Designing a nanobody against an archaeal OB domain

A protein surface that mixes charged side chains with aromatic and aliphatic ones poses a double problem: a binder must cover the greasy patches without burying charges that have no partner. The target here is an OB domain-containing protein from a Candidatus Pacearchaeota archaeon. All structures and binding effects are computed estimates that experiments would have to confirm.

Target sequence: MPDEIKKRFTAFKLSLGLLSQGTIDFEQERFSRLILNNKEIVRVNIIATVVDKFVNEQGSYASVTIDDGTGNIRVKVFSDNIAMLKDLQLGDTLLVIGLLRHYNNELYILPEIIKQVDPRWLLARKLELQKEYGPSYETAMQKDTMSKASKPPQSSLSASSHTLSSPEPEITEEKIVDFIEPKEKTLREQVLEIIKEYEKEEGIDVDKLIMSLKAPVDNINSTIIELLEEGTIFEPRPGRLRIL

Starting nanobody: QVQLVESGGGPVEAGGSLRLSCAASGRTSKLLDMAWFRQAPGKEREFLSVLDVYIPDTSIADSVKGRFTMSRDPAKITVYLQMNGLKPEDTAVYYCAAISDVYGYSPYSEDGVDDWGQGTQVTVSS

Folding the sequences together gives this model.
Amino acid sequence: MPDEIKKRFTAFKLSLGLLSQGTIDFEQERFSRLILNNKEIVRVNIIATVVDKFVNEQGSYASVTIDDGTGNIRVKVFSDNIAMLKDLQLGDTLLVIGLLRHYNNELYILPEIIKQVDPRWLLARKLELQKEYGPSYETAMQKDTMSKASKPPQSSLSASSHTLSSPEPEITEEKIVDFIEPKEKTLREQVLEIIKEYEKEEGIDVDKLIMSLKAPVDNINSTIIELLEEGTIFEPRPGRLRIL
Amino acid sequence: QVQLVESGGGPVEAGGSLRLSCAASGRTSKLLDMAWFRQAPGKEREFLSVLDVYIPDTSIADSVKGRFTMSRDPAKITVYLQMNGLKPEDTAVYYCAAISDVYGYSPYSEDGVDDWGQGTQVTVSS
Repeated sequence: MPDEIKKRFTAFKLSLGLLSQGTIDFEQERFSRLILNNKEIVRVNIIATVVDKFVNEQGSYASVTIDDGTGNIRVKVFSDNIAMLKDLQLGDTLLVIGLLRHYNNELYILPEIIKQVDPRWLLARKLELQKEYGPSYETAMQKDTMSKASKPPQSSLSASSHTLSSPEPEITEEKIVDFIEPKEKTLREQVLEIIKEYEKEEGIDVDKLIMSLKAPVDNINSTIIELLEEGTIFEPRPGRLRIL
Repeated sequence: QVQLVESGGGPVEAGGSLRLSCAASGRTSKLLDMAWFRQAPGKEREFLSVLDVYIPDTSIADSVKGRFTMSRDPAKITVYLQMNGLKPEDTAVYYCAAISDVYGYSPYSEDGVDDWGQGTQVTVSS
């Protein structure tokens, strides 16, 4: 039996607007915690409504966007954990308990517990937070402002840009492309082909990949991030991409 | 709860390279990060690097930045530590670590490690 029992961090009850007021603190150039009202926040307890859902083609990544009227945030799941989102639908009210994570200028939740709850919980939580935080509870801010509080040197590609742009345009576009027998390759296919061409060189540098494509840099970066999140490619070292 | 199997250690001459690997198995559904630590003779265990097991979010200690690189194989829960420009000072037992937040999330210190590998010896001769 260990002499010292580690303790889990408190799951703070917060609004999504309150999260946007926090200062992001980094440790070892990686997200460590959110500082809000002199509290160190690593784990959160959120009640919010599903406003978007995404599942990748491989079934290895899924997310929902939840909104509580003061802000929004993505809840991301990977691999075997995508089952946590399986039965969720737009409009469902959720209780989400999980860890705050930050990547590529995006704060998101990696869930430990997701439960569908009665929509009246939204009101109950609102009243509870108004009592604890007063007027600041309802400050609505974009997630992007939170990512500027404290920053490390960035050596990896941005993951958040493709997801911020979309109430599901990629899913819609994939259907259209799949049903229209186009000769043009999608950006995703183009990226994969180039990375595959460099297999004998153990991958390709991101800068060289970007220079090899005619698409806007932001679209290329979003595609790379999707492929990395899916596990279709990996980064054996910062700035280098390789097919799995 | 998570089993960690390290490989790739051994003797190497100064200036050489080694690639360590660590495969995770068992109850990996709650696995959050994997990390590398090392312990040189007579010293405390030292953090080297940590990586999110699902996305390419890594950190590496200043003492080895530029020489060591951590990476992952997303098809398996396997991480690697590529070690270049090895020096006699890098001689140590290298440990793989799993961070699952069973008792507390602290990815940068040994206190936050939930499961350890057995370690693999790296010996750098001058």

Residues are numbered sequentially along each chain, without an antibody numbering scheme. Every edit is in the binder, and each step is compared with the template, the best design so far.

Step 1. Problem: What follows from T58N in CDR2 with Y108P and D114E in CDR3? Solution: The set is predicted to be severely damaging, leaving no reliable pose. Binder Tyr108 packs against target Glu27 and Gln28 and hydrogen-bonds to the Glu27 backbone, while the other two positions make little or no contact. Losing the tyrosine is a plausible cause, though unisolated.

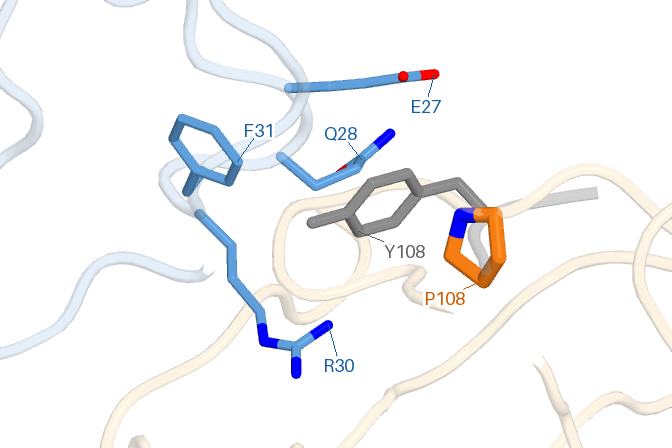
Y108P overlaid on the template's pose near target Glu27 and Gln28, with the old side chain gray, the new one orange and target residues blue. The close-ups each come from a single predicted structure, whose polar contacts are dashed; a bond that most other predictions lack is treated as absent in the text.

Step 2. Problem: How do Y54T, D57S and S59H in CDR2 fare? Solution: The variant is far less likely to bind, by the model, and has no dependable pose. In the template, binder Tyr54 lies against target Phe78, Asp57 forms a salt bridge with target Arg30, and Ser59 hydrogen-bonds to the target's Gln28 backbone. Any of these could be missed.

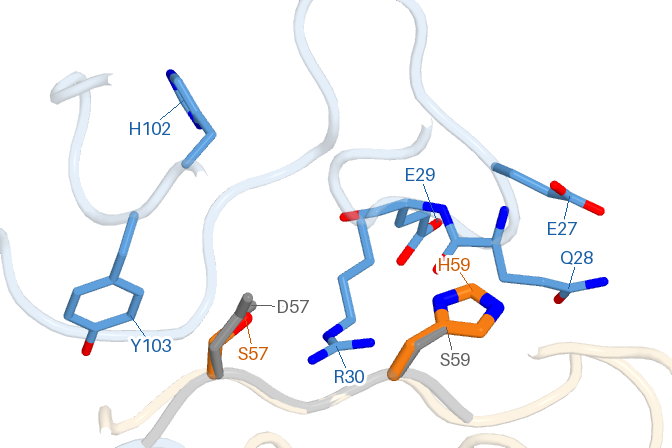
S59H and D57S overlaid on the template's pose near target Gln28 and Arg30.

Step 3. Problem: What about L32T in CDR1 with P56I in CDR2? Solution: The pair is expected to hurt badly, and the placement becomes uncertain. Binder Leu32 covers target Leu99 and Leu110, a greasy patch that small, polar threonine may suit poorly. Binder Pro56 rests on target Tyr103 and may also shape its own loop.

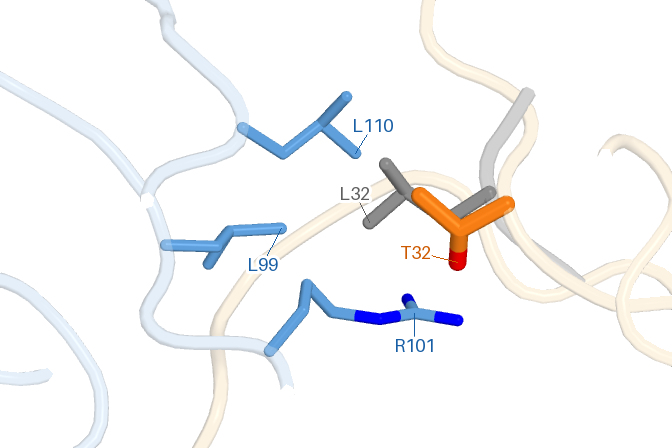
L32T near target Leu99, Arg101 and Leu110.

Step 4. Problem: What is the effect of I55R in CDR2 and Y103F in CDR3? Solution: The modelled interaction gets weaker. Like isoleucine, binder Arg55 touches target Phe78 and Tyr103, but it brings a charge to that aromatic patch. Binder residue 103, without its hydroxyl, shifts from target Lys6 to Arg8 and Phe9. Either change could be responsible.

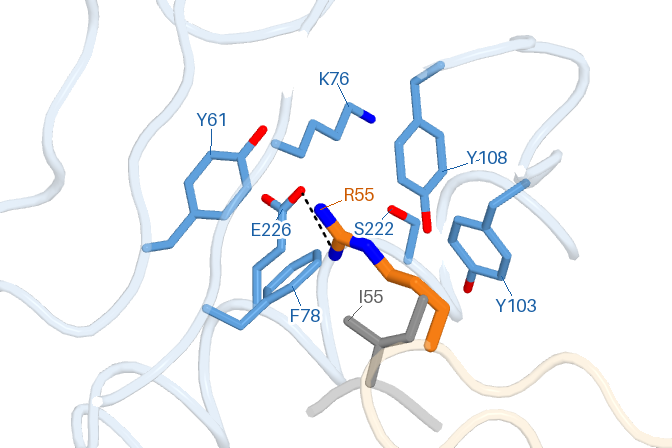
I55R near target Phe78 and Tyr103.

Step 5. Problem: What happens with G104E and G112T in CDR3? Solution: They are predicted to stabilize the complex greatly, and both enter the template. Binder Gly104 only grazes target Lys7, whereas Glu104 pairs backbones with it and packs against Lys7 and Phe9. Thr112 brushes target Lys6, and binder Asp101 and Pro107 gain contacts with target Arg8 and Glu27. An acid suits this basic stretch, and replacing glycines may steady the loop, but the credit cannot be divided.

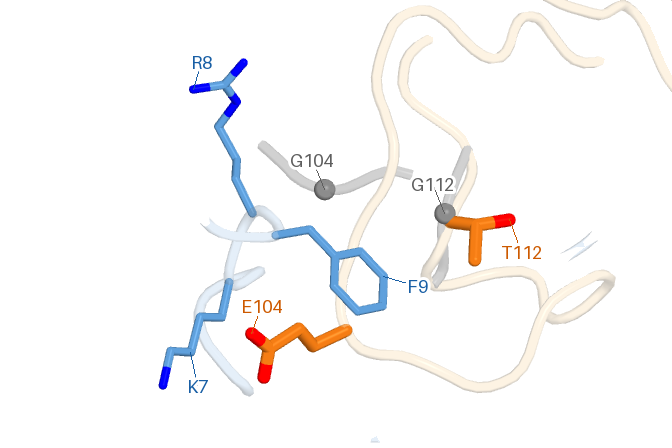
G104E and G112T, with the old binder overlaid on the new pose, near target Lys7, Arg8 and Phe9.

Step 6. Problem: How does D111P in CDR3 affect the complex? Solution: This edit is predicted to destabilize it severely, and no convincing pose emerges. Binder Asp111 hydrogen-bonds to target Lys6 through its backbone. Proline restricts the backbone and lacks an amide hydrogen, so it may distort this arrangement.

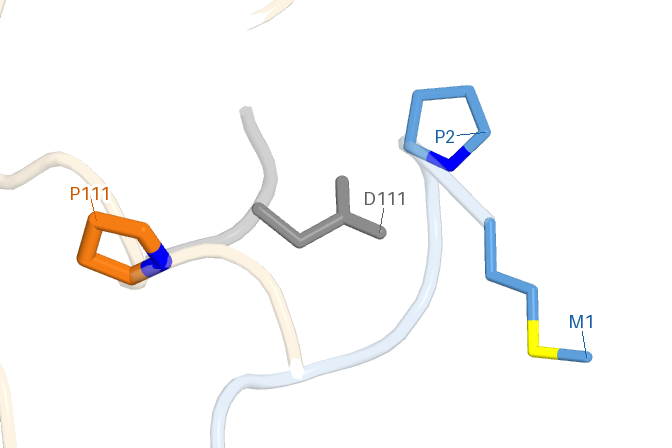
D111P overlaid on the template's pose near target Met1 and Pro2.

Step 7. Problem: What does Y108E do alone? Solution: Binding becomes far less likely, by the model, with no trustworthy pose. The edit removes the ring lying against target Glu27 and Gln28 and would put an acid near Glu27. Since the proline variant also fares poorly, the tyrosine itself probably matters.

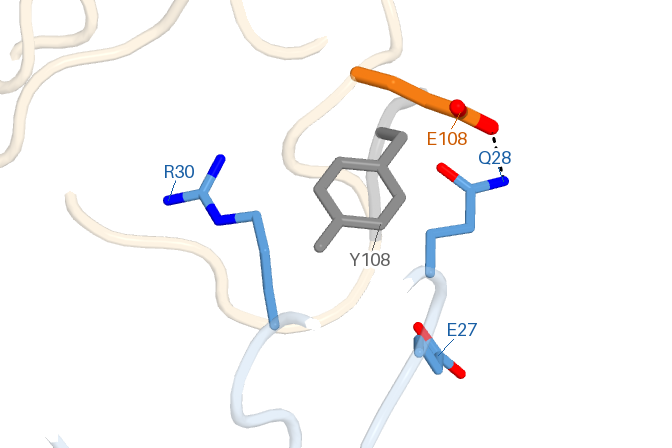
Y108E near target Glu27, Gln28 and Arg30.

Step 8. Problem: What results from D52Y and Y54I in CDR2 with D111E in CDR3? Solution: The trio is expected to hurt greatly, leaving the pose unresolved. It removes the acid that pairs with target Arg101 and the ring against target Phe78, and lengthens the binder residue that bonds to target Lys6. Their separate effects are unknown.

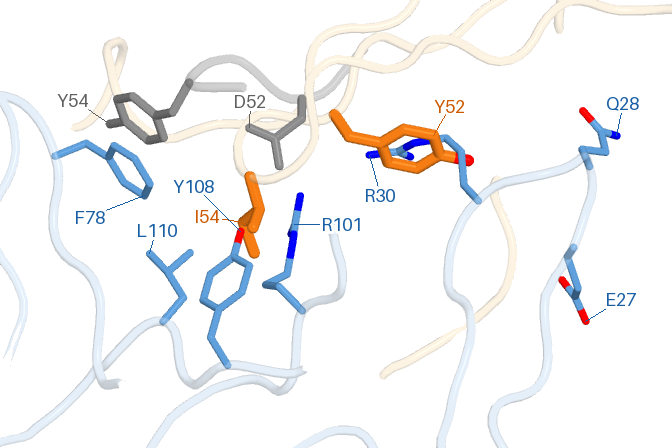
Y54I and D52Y overlaid on the template's pose near target Phe78 and Arg101.

Step 9. Problem: How does P107V in CDR3 fare? Solution: It is predicted to be tolerated, with no clear gain, so the template stays. Valine makes lighter contact with target Glu27 than proline does, and binder Tyr103 loses contact with target Lys7. Neither contact seems decisive.

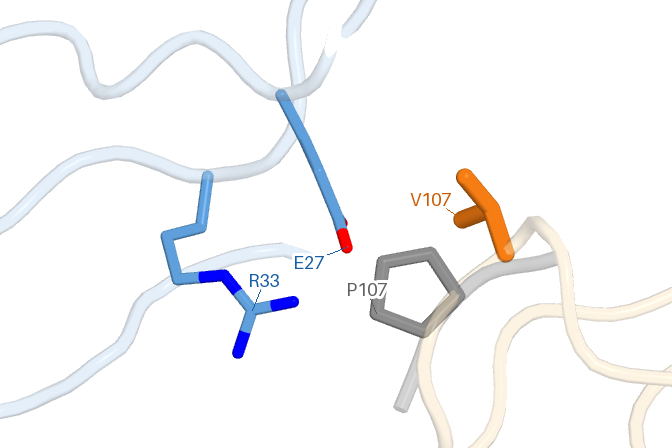
P107V near target Glu27 and Arg33.

Step 10. Problem: What comes of L32I in CDR1 with V50P and I55R in CDR2? Solution: The modelled interaction gets much weaker, and no pose is reliable. The original binder residues touch target Leu99, Arg30 and the Phe78/Tyr103 patch, respectively. Proline could disturb the strand at position 50, and arginine may again suit the aromatic patch poorly.

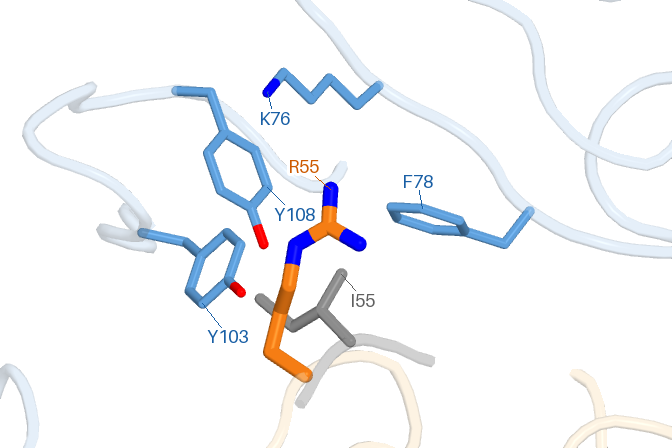
I55R overlaid on the template's pose near target Phe78 and Tyr103.

Step 11. Problem: What does I55V do? Solution: It is predicted to be advantageous and joins the template. Valine keeps isoleucine's contacts with target Phe78 and Tyr103, while binder Tyr103 loses contact with target Lys7. The contacts do not explain the gain, although a smaller nonpolar group may fit more easily.

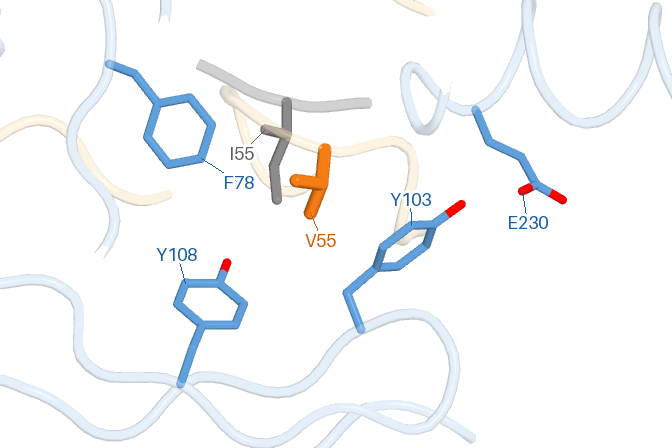
I55V near target Phe78 and Tyr103.

Step 12. Problem: What follows from D33S in CDR1 with Y54F and T58V in CDR2? Solution: They are predicted to be highly damaging. Binder Asp33 forms salt bridges with target Arg30 and Arg101, whereas serine merely grazes Arg30. Phe54 keeps target Phe78 and adds Leu110, and position 58 remains marginal, so the lost charge is the leading suspect.

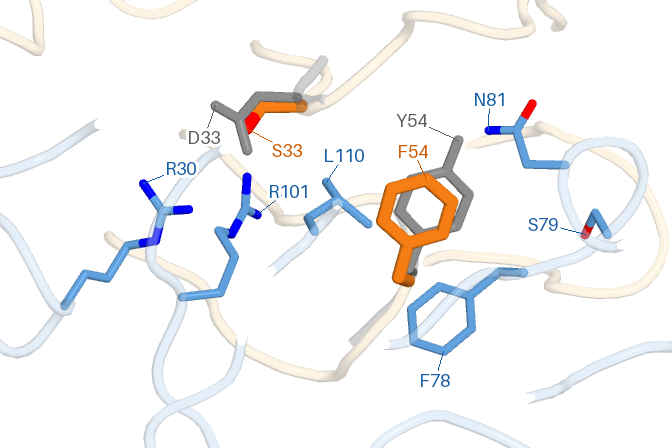
Y54F and D33S near target Arg30, Phe78, Arg101 and Leu110.

Step 13. Problem: What is the effect of D111N? Solution: The modelled interaction is about as strong as before, and the template stays. Asparagine preserves the backbone hydrogen bond to target Lys6, suggesting that the charge is dispensable. Binder Val102 gains a backbone bond with target Phe9 and binder Tyr103 regains target Lys7, without evident benefit.

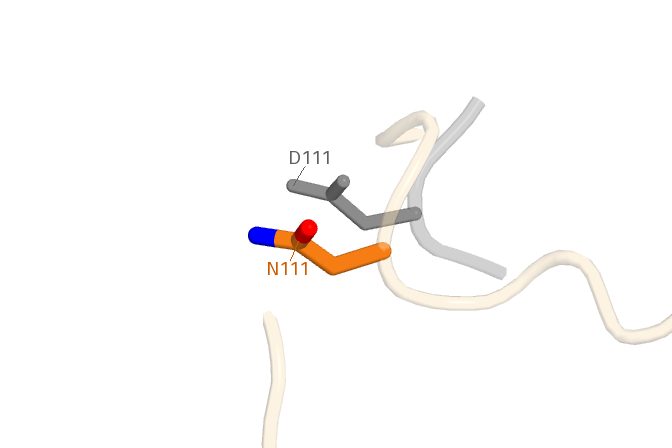
D111N, with no target residue close enough to be drawn.

Step 14. Problem: How do D52Y and D111E fare as a pair? Solution: They are predicted to destabilize the complex greatly, again without a credible pose, so step 8's result does not require Y54I. A bulky tyrosine cannot replace binder Asp52's salt bridge to target Arg101, though the longer Glu111 may share the blame.

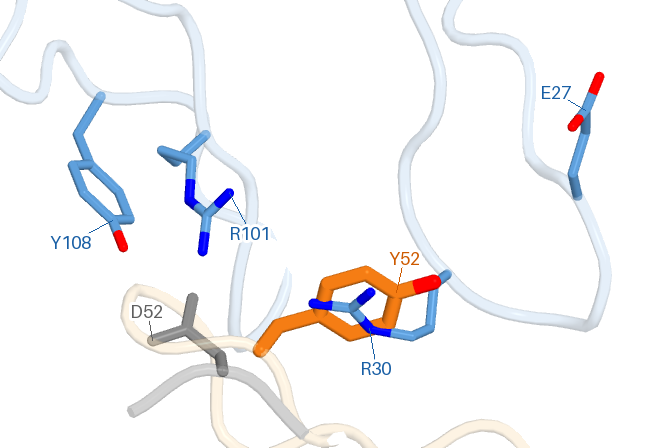
D52Y overlaid on the template's pose near target Arg30 and Arg101.

Step 15. Problem: What about L31I in CDR1 with V102A and D111N in CDR3? Solution: They are expected to help, and all three enter the template. Binder Ala102 keeps target Leu99 and trades valine's packing against target Phe9 for a backbone hydrogen bond with it. Position 31 has no steady contact either way, and Asn111 keeps the bond to target Lys6. D111N alone also produces the Phe9 bond without a gain, so these contacts leave the benefit unexplained.

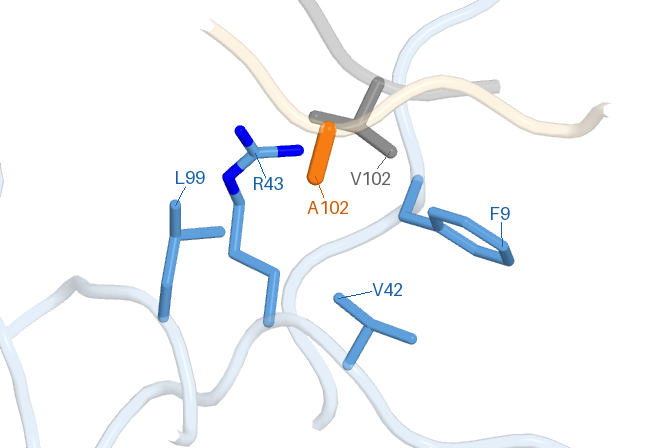
V102A near target Phe9, Val42, Arg43 and Leu99.

Step 16. Problem: What does D33S do alone? Solution: The modelled interaction gets weaker. The salt bridges to target Arg30 and Arg101 vanish, as do binder Leu32's backbone bond to Arg101 and binder Val55's contact with target Phe78. Binder Pro74 newly touches target Pro182, which does not compensate. The acid appears to anchor its surroundings.

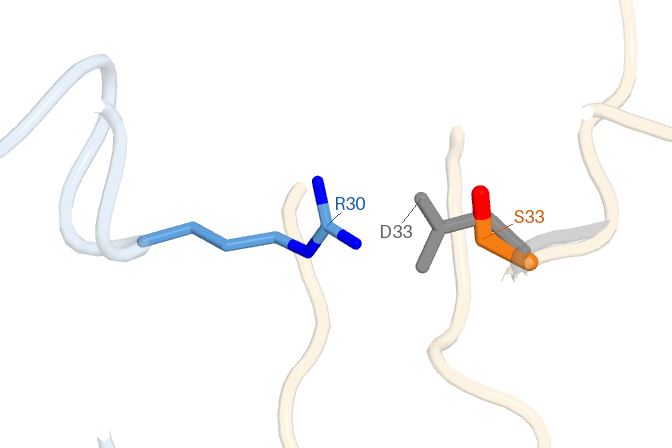
D33S, with the old binder overlaid on the new pose, near target Arg30.

Step 17. Problem: What happens with D52L and D57E in CDR2? Solution: The pair is expected to hurt badly. Binder Leu52 packs against target Arg30 instead of forming a salt bridge with Arg101, and Glu57 gives up the Arg30 salt bridge to touch target Tyr103. Binder Tyr108 gains contact with Arg30, but Leu32 loses its bond to Arg101. Keeping an acid seems insufficient if it no longer meets its partner.

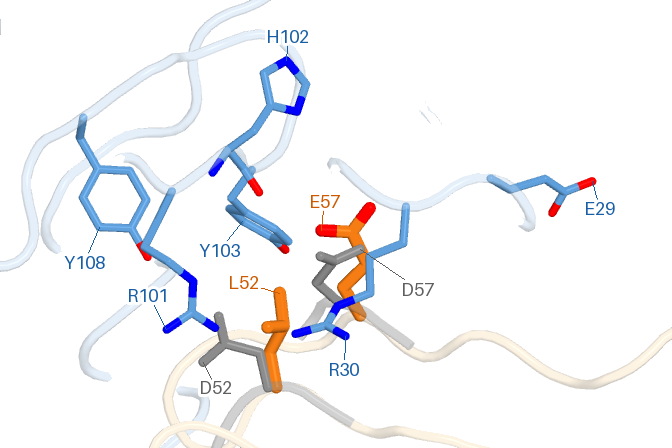
D52L and D57E near target Arg30, Arg101 and Tyr103.

The best design comes from step 15 and carries L31I, I55V, V102A, G104E, D111N and G112T. By the model, it is far more likely to bind than the start, and its interface is predicted with confidence.

Final nanobody: QVQLVESGGGPVEAGGSLRLSCAASGRTSKILDMAWFRQAPGKEREFLSVLDVYVPDTSIADSVKGRFTMSRDPAKITVYLQMNGLKPEDTAVYYCAAISDAYEYSPYSENTVDDWGQGTQVTVSS

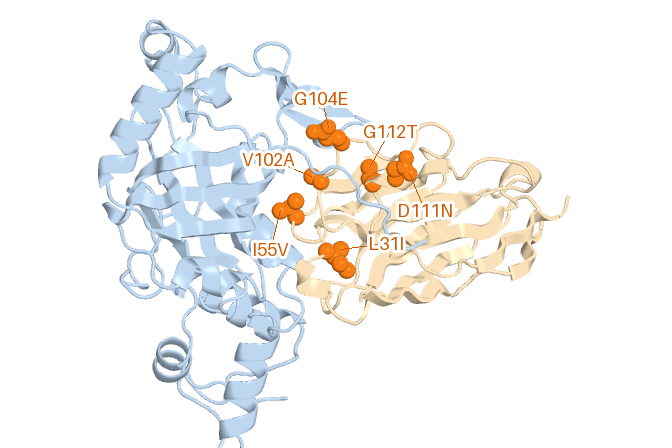
The whole final complex, with the target pale blue, the binder pale orange and side chains that differ from the start as orange spheres.

The predictions favor short acids at binder positions 33, 52 and 57, facing target Arg30 and Arg101. Beside them, binder Leu32 covers target Leu99, while Tyr54, a compact Val55 and Pro56 meet target Phe78, Tyr103 and the helix bearing Ile176, Phe179 and Ile180. In CDR3, they favor Tyr108 against target Glu27 and Gln28, and a loop that follows target Lys6 through Phe9. There, binder Asp101 pairs with target Arg8 and Arg43, Glu104 pairs with Lys7, and positions 102, 104 and 111 make backbone hydrogen bonds. Position 111 accepts Asp or Asn, and 107 accepts Pro or Val.

The predictions argue against removing Asp33, replacing Tyr108 with an acid, or putting proline at 111. On the less direct evidence of combined edits, they also discourage replacing Asp52 or Asp57 and placing arginine at 55.